The target was FliE, a flagellar hook-basal body protein from Oscillospiraceae: MLWPSQLTSGVSGEKSSSEQPTMFSDIFNSLIDNVQETDAVKTEKQYLLATGQLDNPAEWSIAAYKYQVATSLLVQVRDRALDAYSELSRMSI

The starting design was a 67-residue minibinder: SKEEKEFYRKELRELFPRERKQLEDLIEFAEMAGDEEGAAASKRALENLDAKAKAFEEQVKRDEAAQ

Co-folded model of the target and the binder:
């Protein structure tokens, strides 16, 4: 995958309705990647803590916090998608 | 606009189960840590997620019936 598209279209250009939903998809994919990354770190620190191998327990708390923040951001994006869907549905009602 | 509604509908149906798994992981993480407040907060968020998912599916049913 290139840069989304190679840029121009992306300059935003972007593909309107054809290959769009790029802006939501880009944000969503980035947040999913962040959740996956923070989950991996959290899982590693969790294991080290549970087996007594973690010298600094604060590392586990920081990892848990980052995972929680990543999850919270995804929730916010989901709420925005719900708002958009409700607005589109209002046009039908 | 109908295409936009279908796009959001598909994306939301994928997001709800992913978010549910994430919240379940946070509950388990908090319980393992003995953080009862964190576990309770995550369980509350999971209840809120379920309520929003239910409202969303009801909205979808209304939209499909109106078409």
């Amino acid at each position: 995958m290139l840069w989304p598209s190679q840029l121009t279209s992306g300059v935003s250009g972007e593909k309107s309705s054809s290959e769009q939903p790029t802006m939501f998809s880009d944000i969503f994919n980035s947040l999913i990647d962040n959740v996956q990354e923070t989950d991996a770190v959290k899982t590693e620190k969790q294991y080290l803590l549970a087996t007594g191998q973690l010298d600094n327990p604060a590392e586990w708390s920081i990892a848990a916090y980052k995972y929680q923040v990543a999850t919270s951001l995804l929730v916010q994006v989901r709420d925005r998608a719900l708002d958009a869907y409700s607005e589109l549905s209002r046009m039908s009602i | 606009s109908k295409e936009e509604k279908e796009f959001y509908r598909k994306e939301l149906r994928e997001l709800f189960p992913r978010e549910r798994k994430q919240l379940e992981d946070l509950i388990e993480f908090a319980e393992m840590a003995g953080d009862e407040e964190g576990a309770a907060a995550s369980k509350r968020a999971l209840e809120n997620l379920d309520a929003k998912a239910k409202a969303f599916e009801e909205q979808v049913k209304r939209d499909e019936a109106a078409q």

The site lay along the target's helices, where Phe24, Phe28, Ile32, Val35, Leu82, Tyr85 and Leu88 offered a largely hydrophobic surface, interrupted by Arg78 and Asp79. The binder's first helix made most of the contacts, while its second met the target between Arg78 and Ser89. Every structure and binding verdict here was computed, not measured. Each variant was built on and compared with the best design so far, called the reference.

## Leu15Met and Lys52Leu

In silico, Leu15Met with Lys52Leu sharply lowered affinity. Binder Leu15 had rested against target Phe28 and Arg78, while Lys52 had formed a salt bridge with target Asp79 and touched Leu82. Losing that charge pair may have mattered, but the variant could not be placed reliably, so its contacts were unknown.

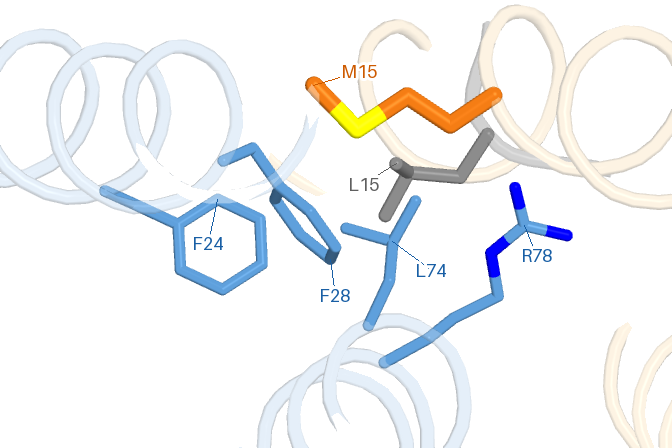
Leu15Met, with the old side chain gray, the new one orange, and target Phe24, Phe28, Leu74 and Arg78 blue. Each close-up shows one of several predicted models, with close polar atoms joined by dashes; the text counts only contacts that most of the models share.

## Glu19Ile and Gln22Leu

With Glu19Ile and Gln22Leu, predicted binding deteriorated severely. Binder Glu19 had paired with target Arg78, and Gln22 had lain against target Val35. No dependable arrangement emerged for this variant, though isoleucine's inability to form a salt bridge offered one possible cause.

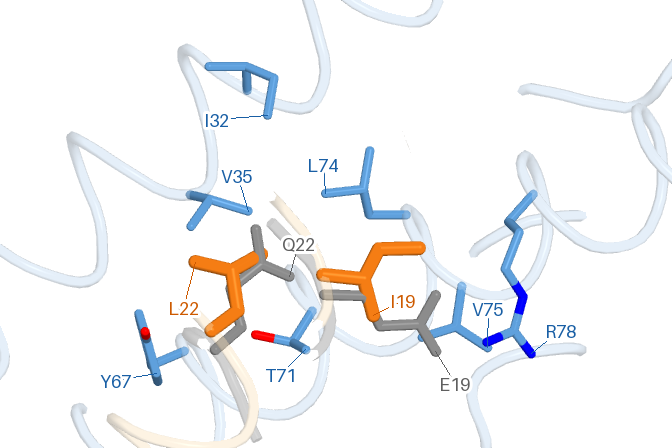
Gln22Leu and Glu19Ile, with target residues including Ile32, Val35, Val75 and Arg78.

## Arg18Lys and Lys52Arg

Making Arg18Lys and Lys52Arg was expected to leave binding about the same. Binder position 18 traded packing against target Ile32 for a hydrogen bond to Asn29. The new Arg52 kept the bridge to target Asp79 and added one to Asp83, but remained near the like-charged Arg78. Both changes preserved charge, which may explain the tolerance.

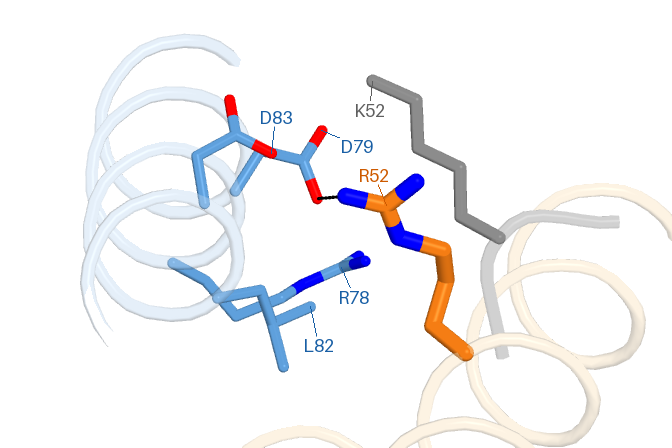
Lys52Arg, with target Arg78, Asp79, Leu82 and Asp83.

## Glu4Lys and Met32Gln

Introduced into the reference, Glu4Lys and Met32Gln produced a gain in modelled binding, and both were carried forward. Binder position 4 met target Leu88 before and after, while position 32 gave up a glancing contact with target Gln46. Elsewhere, binder Glu11 gained a hydrogen bond to target Ser25, but other contacts disappeared. These shifts did not clearly explain the gain.

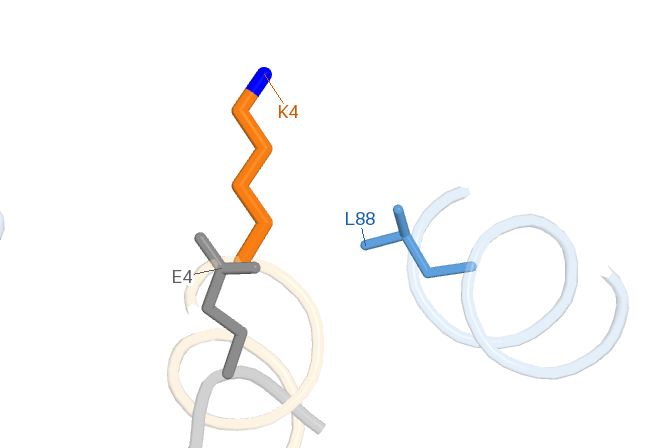
Glu4Lys, with target Leu88.

## Gln22Lys and Phe29Leu

By computation, Gln22Lys with Phe29Leu lowered affinity. Binder Gln22 had touched target Val35, whereas lysine found no stable partner, perhaps because a charge suited that nonpolar patch poorly. Binder position 29, by now beside target Thr43, kept that contact. The bridge from binder Lys52 to target Asp79 was lost.

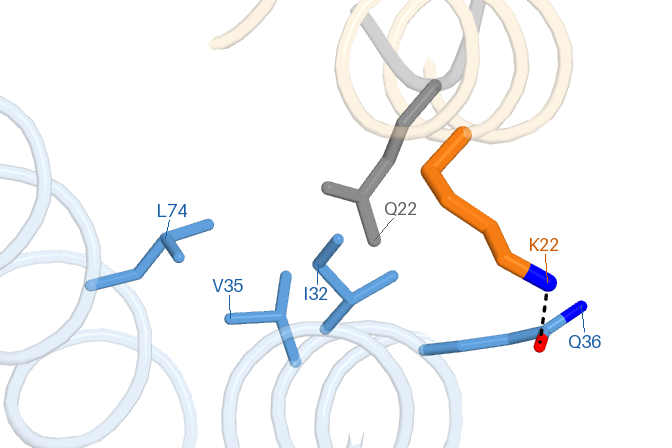
Gln22Lys, with target Ile32, Val35, Gln36 and Leu74.

## Leu15Ile and Gln22Met

With Leu15Ile and Gln22Met, predicted binding improved greatly, and this variant became the reference. Binder position 15 extended its reach from target Phe28 to Phe24 and Arg78 as well. Where binder Gln22 had met only target Val35, methionine also engaged Ile32, Gln36 and Leu74. Its flexible, nonpolar chain plausibly filled that patch better, although neither change was tested alone.

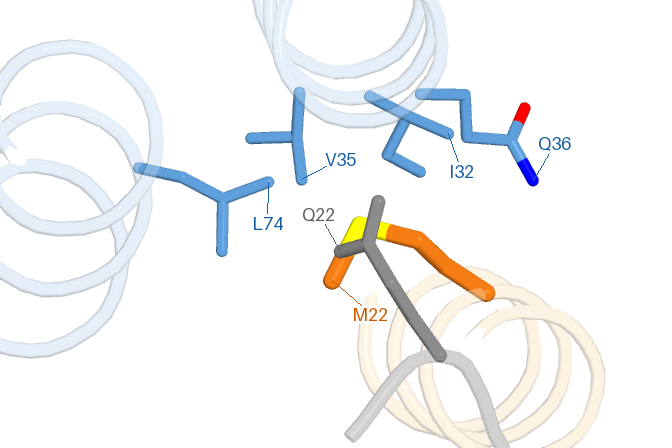
Gln22Met, with target Ile32, Val35, Gln36 and Leu74.

## Ala33Tyr and Asp63Glu

Making Ala33Tyr and Asp63Glu left expected binding essentially untouched. Binder Tyr33 leaned on target Thr43, which alanine had only grazed. Binder Glu63 retained the hydrogen bonds to target Tyr85 and Ser89 and added packing against Tyr85. The extra contact brought no evident benefit.

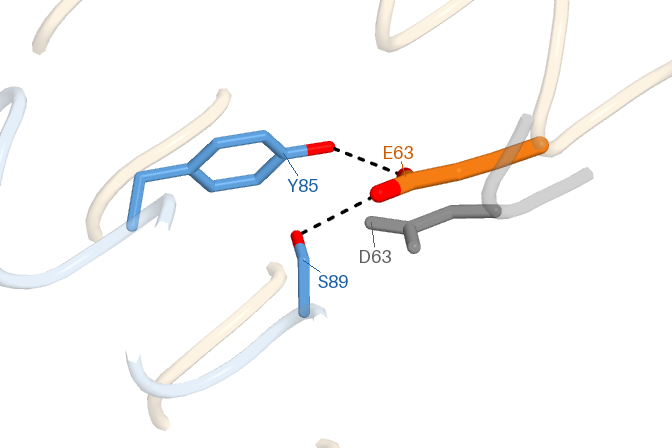
Asp63Glu, with target Tyr85 and Ser89.

## Leu26Lys and Leu49Glu

Placed in the reference, Leu26Lys and Leu49Glu produced a large loss in predicted binding. Binder position 26 lost its contact with target Asp39, position 49 exchanged packing against target Arg78 for a salt bridge, and the binder shifted. The new charge pair apparently could not make up for the two leucines.

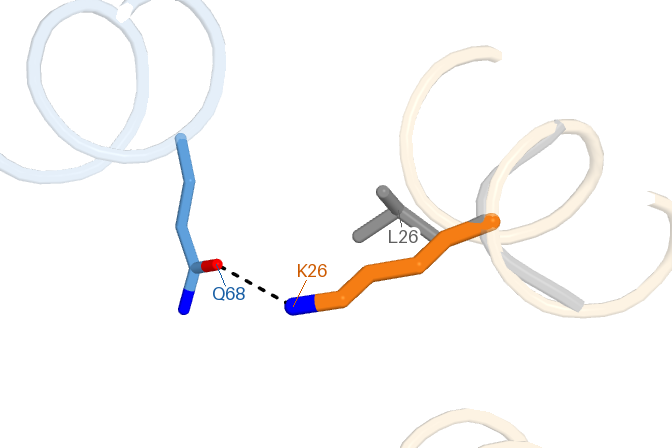
Leu26Lys and target Gln68, with the old binder laid onto the new pose.

## Glu11Asp and Leu12Arg

In silico, Glu11Asp with Leu12Arg cut affinity steeply. Binder Glu11 had touched target Phe24 and bonded to the backbone of Ser25, while Leu12 had nestled among target Ala81, Leu82 and Tyr85. Aspartate may have been too short, or arginine too long and charged, but the modelled complex was too uncertain to tell.

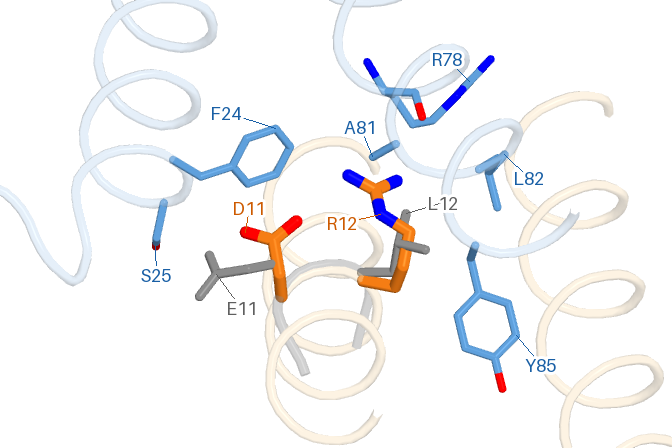
Leu12Arg and Glu11Asp laid onto the reference pose, with target residues including Phe24, Ser25, Ala81, Leu82 and Tyr85.

## Met22Leu and Leu49Glu

With Met22Leu and Leu49Glu, computed binding deteriorated markedly. Binder Leu22 kept methionine's contacts with target Ile32, Val35 and Gln36 but missed Leu74. Binder Glu49 again replaced packing against target Arg78 with a salt bridge, and binder Glu19 and Lys52 lost packing too. A second large loss cast suspicion on Leu49Glu without isolating it.

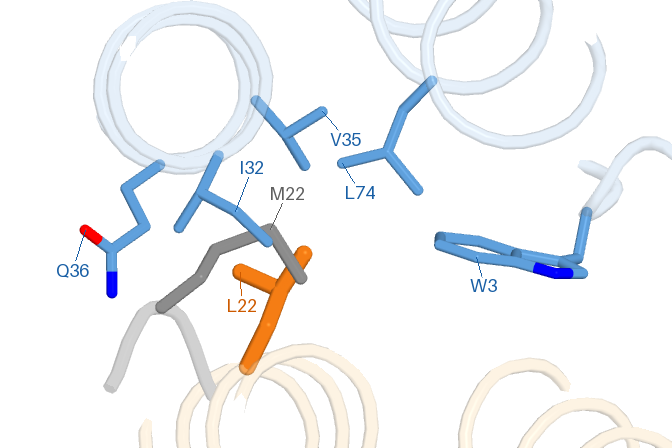
Met22Leu, with target residues including Ile32, Val35, Gln36 and Leu74.

## Lys4Arg and Tyr8Gly

Making Lys4Arg and Tyr8Gly was predicted to compromise binding. Binder position 4 only skimmed target Leu88 either way. Binder Tyr8, however, had covered target Ala81, Ala84, Tyr85 and Leu88, and glycine kept just a trace of contact with Tyr85. Losing the ring, along with glycine's tendency to loosen helices, seemed the likelier cause.

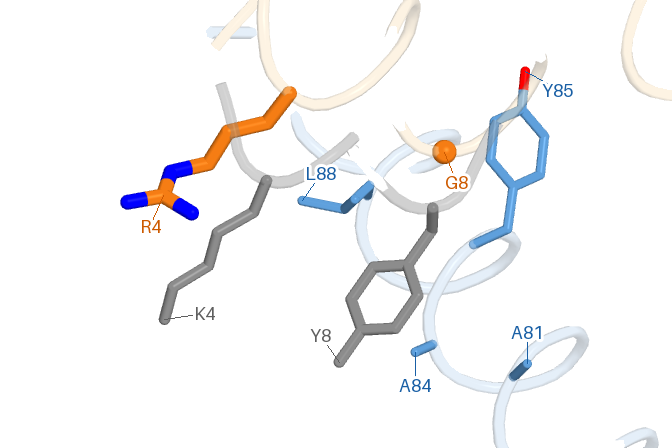
Tyr8Gly and Lys4Arg, with target Ala81, Ala84, Tyr85 and Leu88.

## Phe16Trp and Glu19Gln

Introduced together, Phe16Trp and Glu19Gln produced a large drop in modelled binding. Binder Trp16 kept contact with target Leu82 and added Arg78, while Gln19 offered that arginine a hydrogen bond in place of a salt bridge. Binder Ile15, Leu49 and Lys52 each lost packing. The missing charge, crowding by tryptophan, or both could have been responsible.

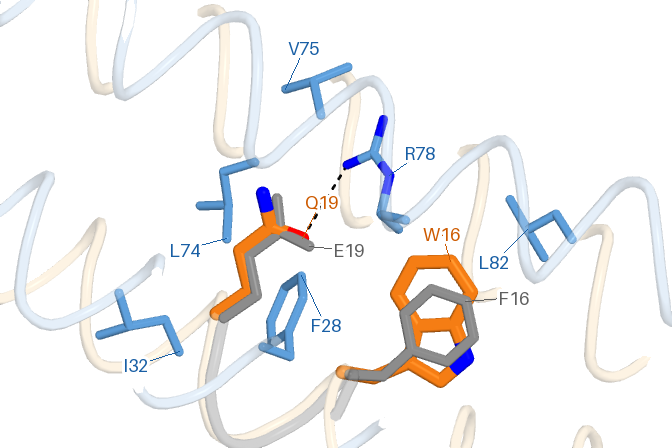
Glu19Gln and Phe16Trp, with target residues including Phe28, Leu74, Arg78 and Leu82.

## Ile15Leu and Phe29Asp

By computation, Ile15Leu with Phe29Asp hardly altered affinity. Binder Leu15 met target Phe24, Phe28 and Arg78 just as isoleucine had. Binder position 29 left target Thr43 and put a negative charge near Asp39, at no apparent net cost. That leucine could return suggested Gln22Met had supplied much of the earlier large gain.

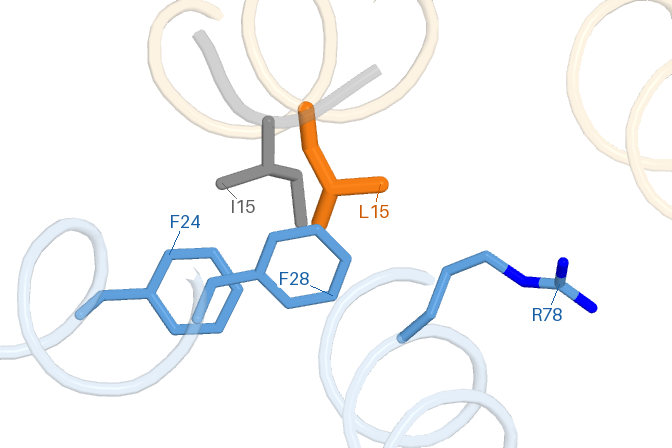
Ile15Leu, with target Phe24, Phe28 and Arg78.

## Ile15Pro and Arg18Leu

With Ile15Pro and Arg18Leu, predicted binding deteriorated. Binder position 15 lost target Phe24 and picked up Leu74. Binder position 18 swapped hydrogen bonds to target Ser25 and Asn29 for nonpolar contact with Ile32, Val35 and Leu74. The binder moved and its Glu19 lost packing, possibly because proline distorted the first helix.

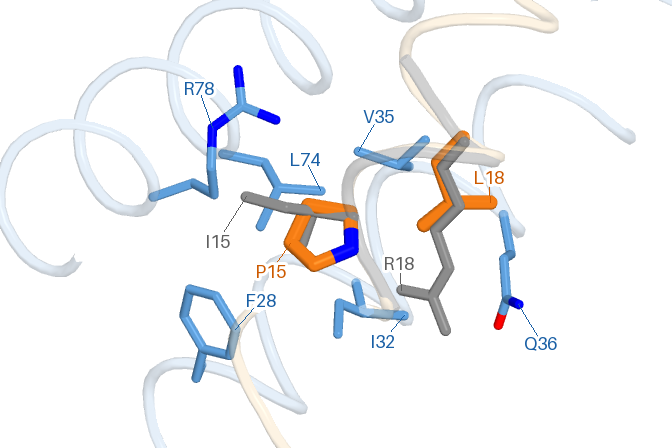
Arg18Leu and Ile15Pro, with the old binder laid onto the new pose and target residues including Phe28, Ile32, Val35 and Leu74.

## Ala33Gly and Gln59Glu

Making Ala33Gly and Gln59Glu was expected to leave binding much as it was. Binder position 33 lost only a faint touch on target Thr43. Binder position 59 stayed against target Tyr85 but moved from Ser89 to a hydrogen bond with Ser86, perhaps offsetting the bond lost between binder Asp63 and target Tyr85.

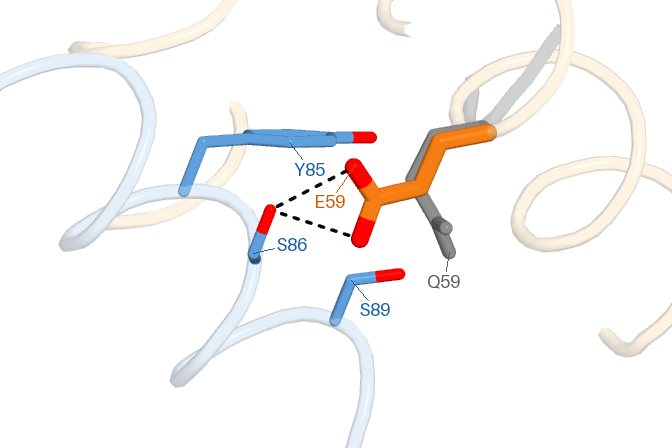
Gln59Glu, with target Tyr85, Ser86 and Ser89.

## Tyr8Gln and Glu19His

Brought into the reference, Tyr8Gln and Glu19His produced a severe loss in computed binding. They removed both the ring covering target Ala81, Ala84, Tyr85 and Leu88 and the acid paired with target Arg78. With no trustworthy placement of the variant, the damage could not be divided between them.

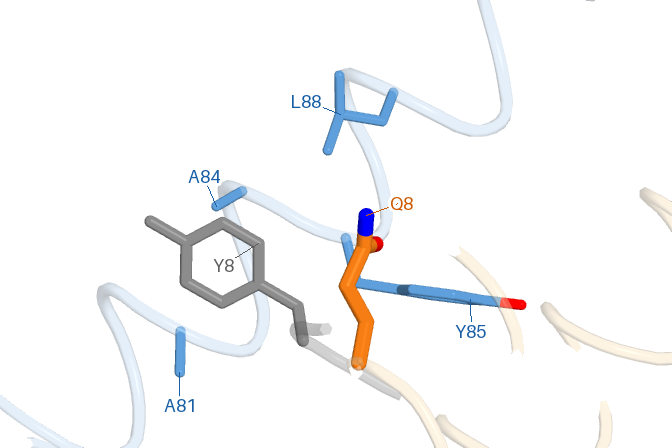
Tyr8Gln laid onto the reference pose, with target Ala81, Ala84, Tyr85 and Leu88.

## Phe16Leu and Ser42Asn

In silico, Phe16Leu with Ser42Asn raised affinity, and both changes joined the reference. Binder position 16 moved from target Leu82 to Arg78, which binder Ile15 no longer touched. Binder Asn42 formed a hydrogen bond with target Tyr67, which the shorter serine had scarcely reached. Either that bond or the repacking may have helped.

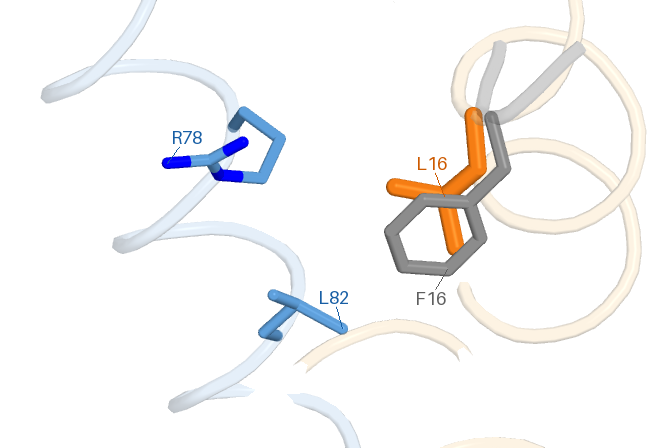
Phe16Leu, with target Arg78 and Leu82.

## Glu14Leu and Ala33Val

With Glu14Leu and Ala33Val, predicted binding held steady. Binder position 14 lost its hydrogen bond to target Ser25 and found no lasting replacement, while Val33, like alanine, merely brushed target Thr43. Neither contact appeared important, and the reference stood.

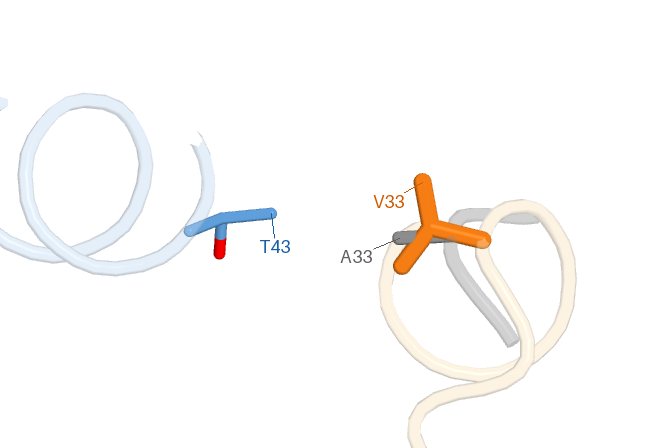
Ala33Val, with target Thr43.

## The resulting design and the site's preferences

The best design carried Glu4Lys, Leu15Ile, Phe16Leu, Gln22Met, Met32Gln and Ser42Asn. It had a confidently modelled interface and was predicted to bind far better than the start.

Its sequence was: SKEKKEFYRKELREILPRERKMLEDLIEFAEQAGDEEGAAANKRALENLDAKAKAFEEQVKRDEAAQ

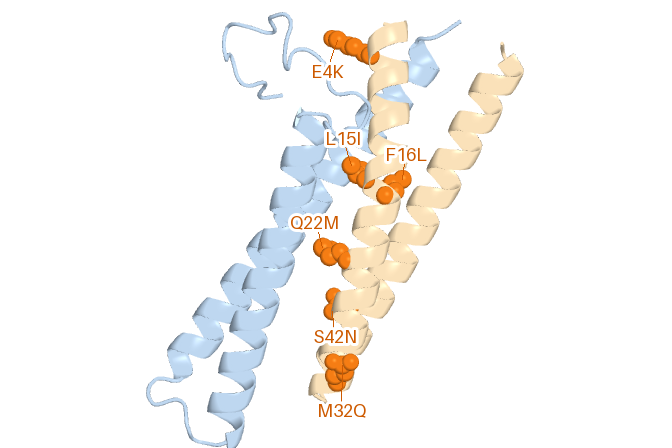
The final complex, with the target pale blue, the binder pale orange, and side chains that differ from the start as orange spheres.

Because changes came in pairs, preferences at single positions remained inferences. The predictions favored a largely nonpolar face on the binder's first helix: an aromatic ring at 8 and leucine at 12 around target Ala81 and Tyr85, isoleucine or leucine at 15 against target Phe24 and Phe28, and methionine at 22 spanning target Ile32, Val35 and Leu74.

Around target Arg78, they favored binder Glu19 as the charge partner, with leucines at 16 and 49 for packing. Lysine or arginine at binder position 52 suited target Asp79, and asparagine at 42 reached target Tyr67. Binder Phe56 and Val60 also lay against target Tyr85 but were never varied, while binder positions 14, 33, 59 and 63 tolerated the changes tried.

Predicted binding fell in every variant that replaced binder Tyr8 or Glu19, put a charge at 12, 22, 26 or 49, or placed proline at 15. Overall, the predictions favored keeping the existing salt bridges and extending nonpolar packing over trading that packing for new charge pairs.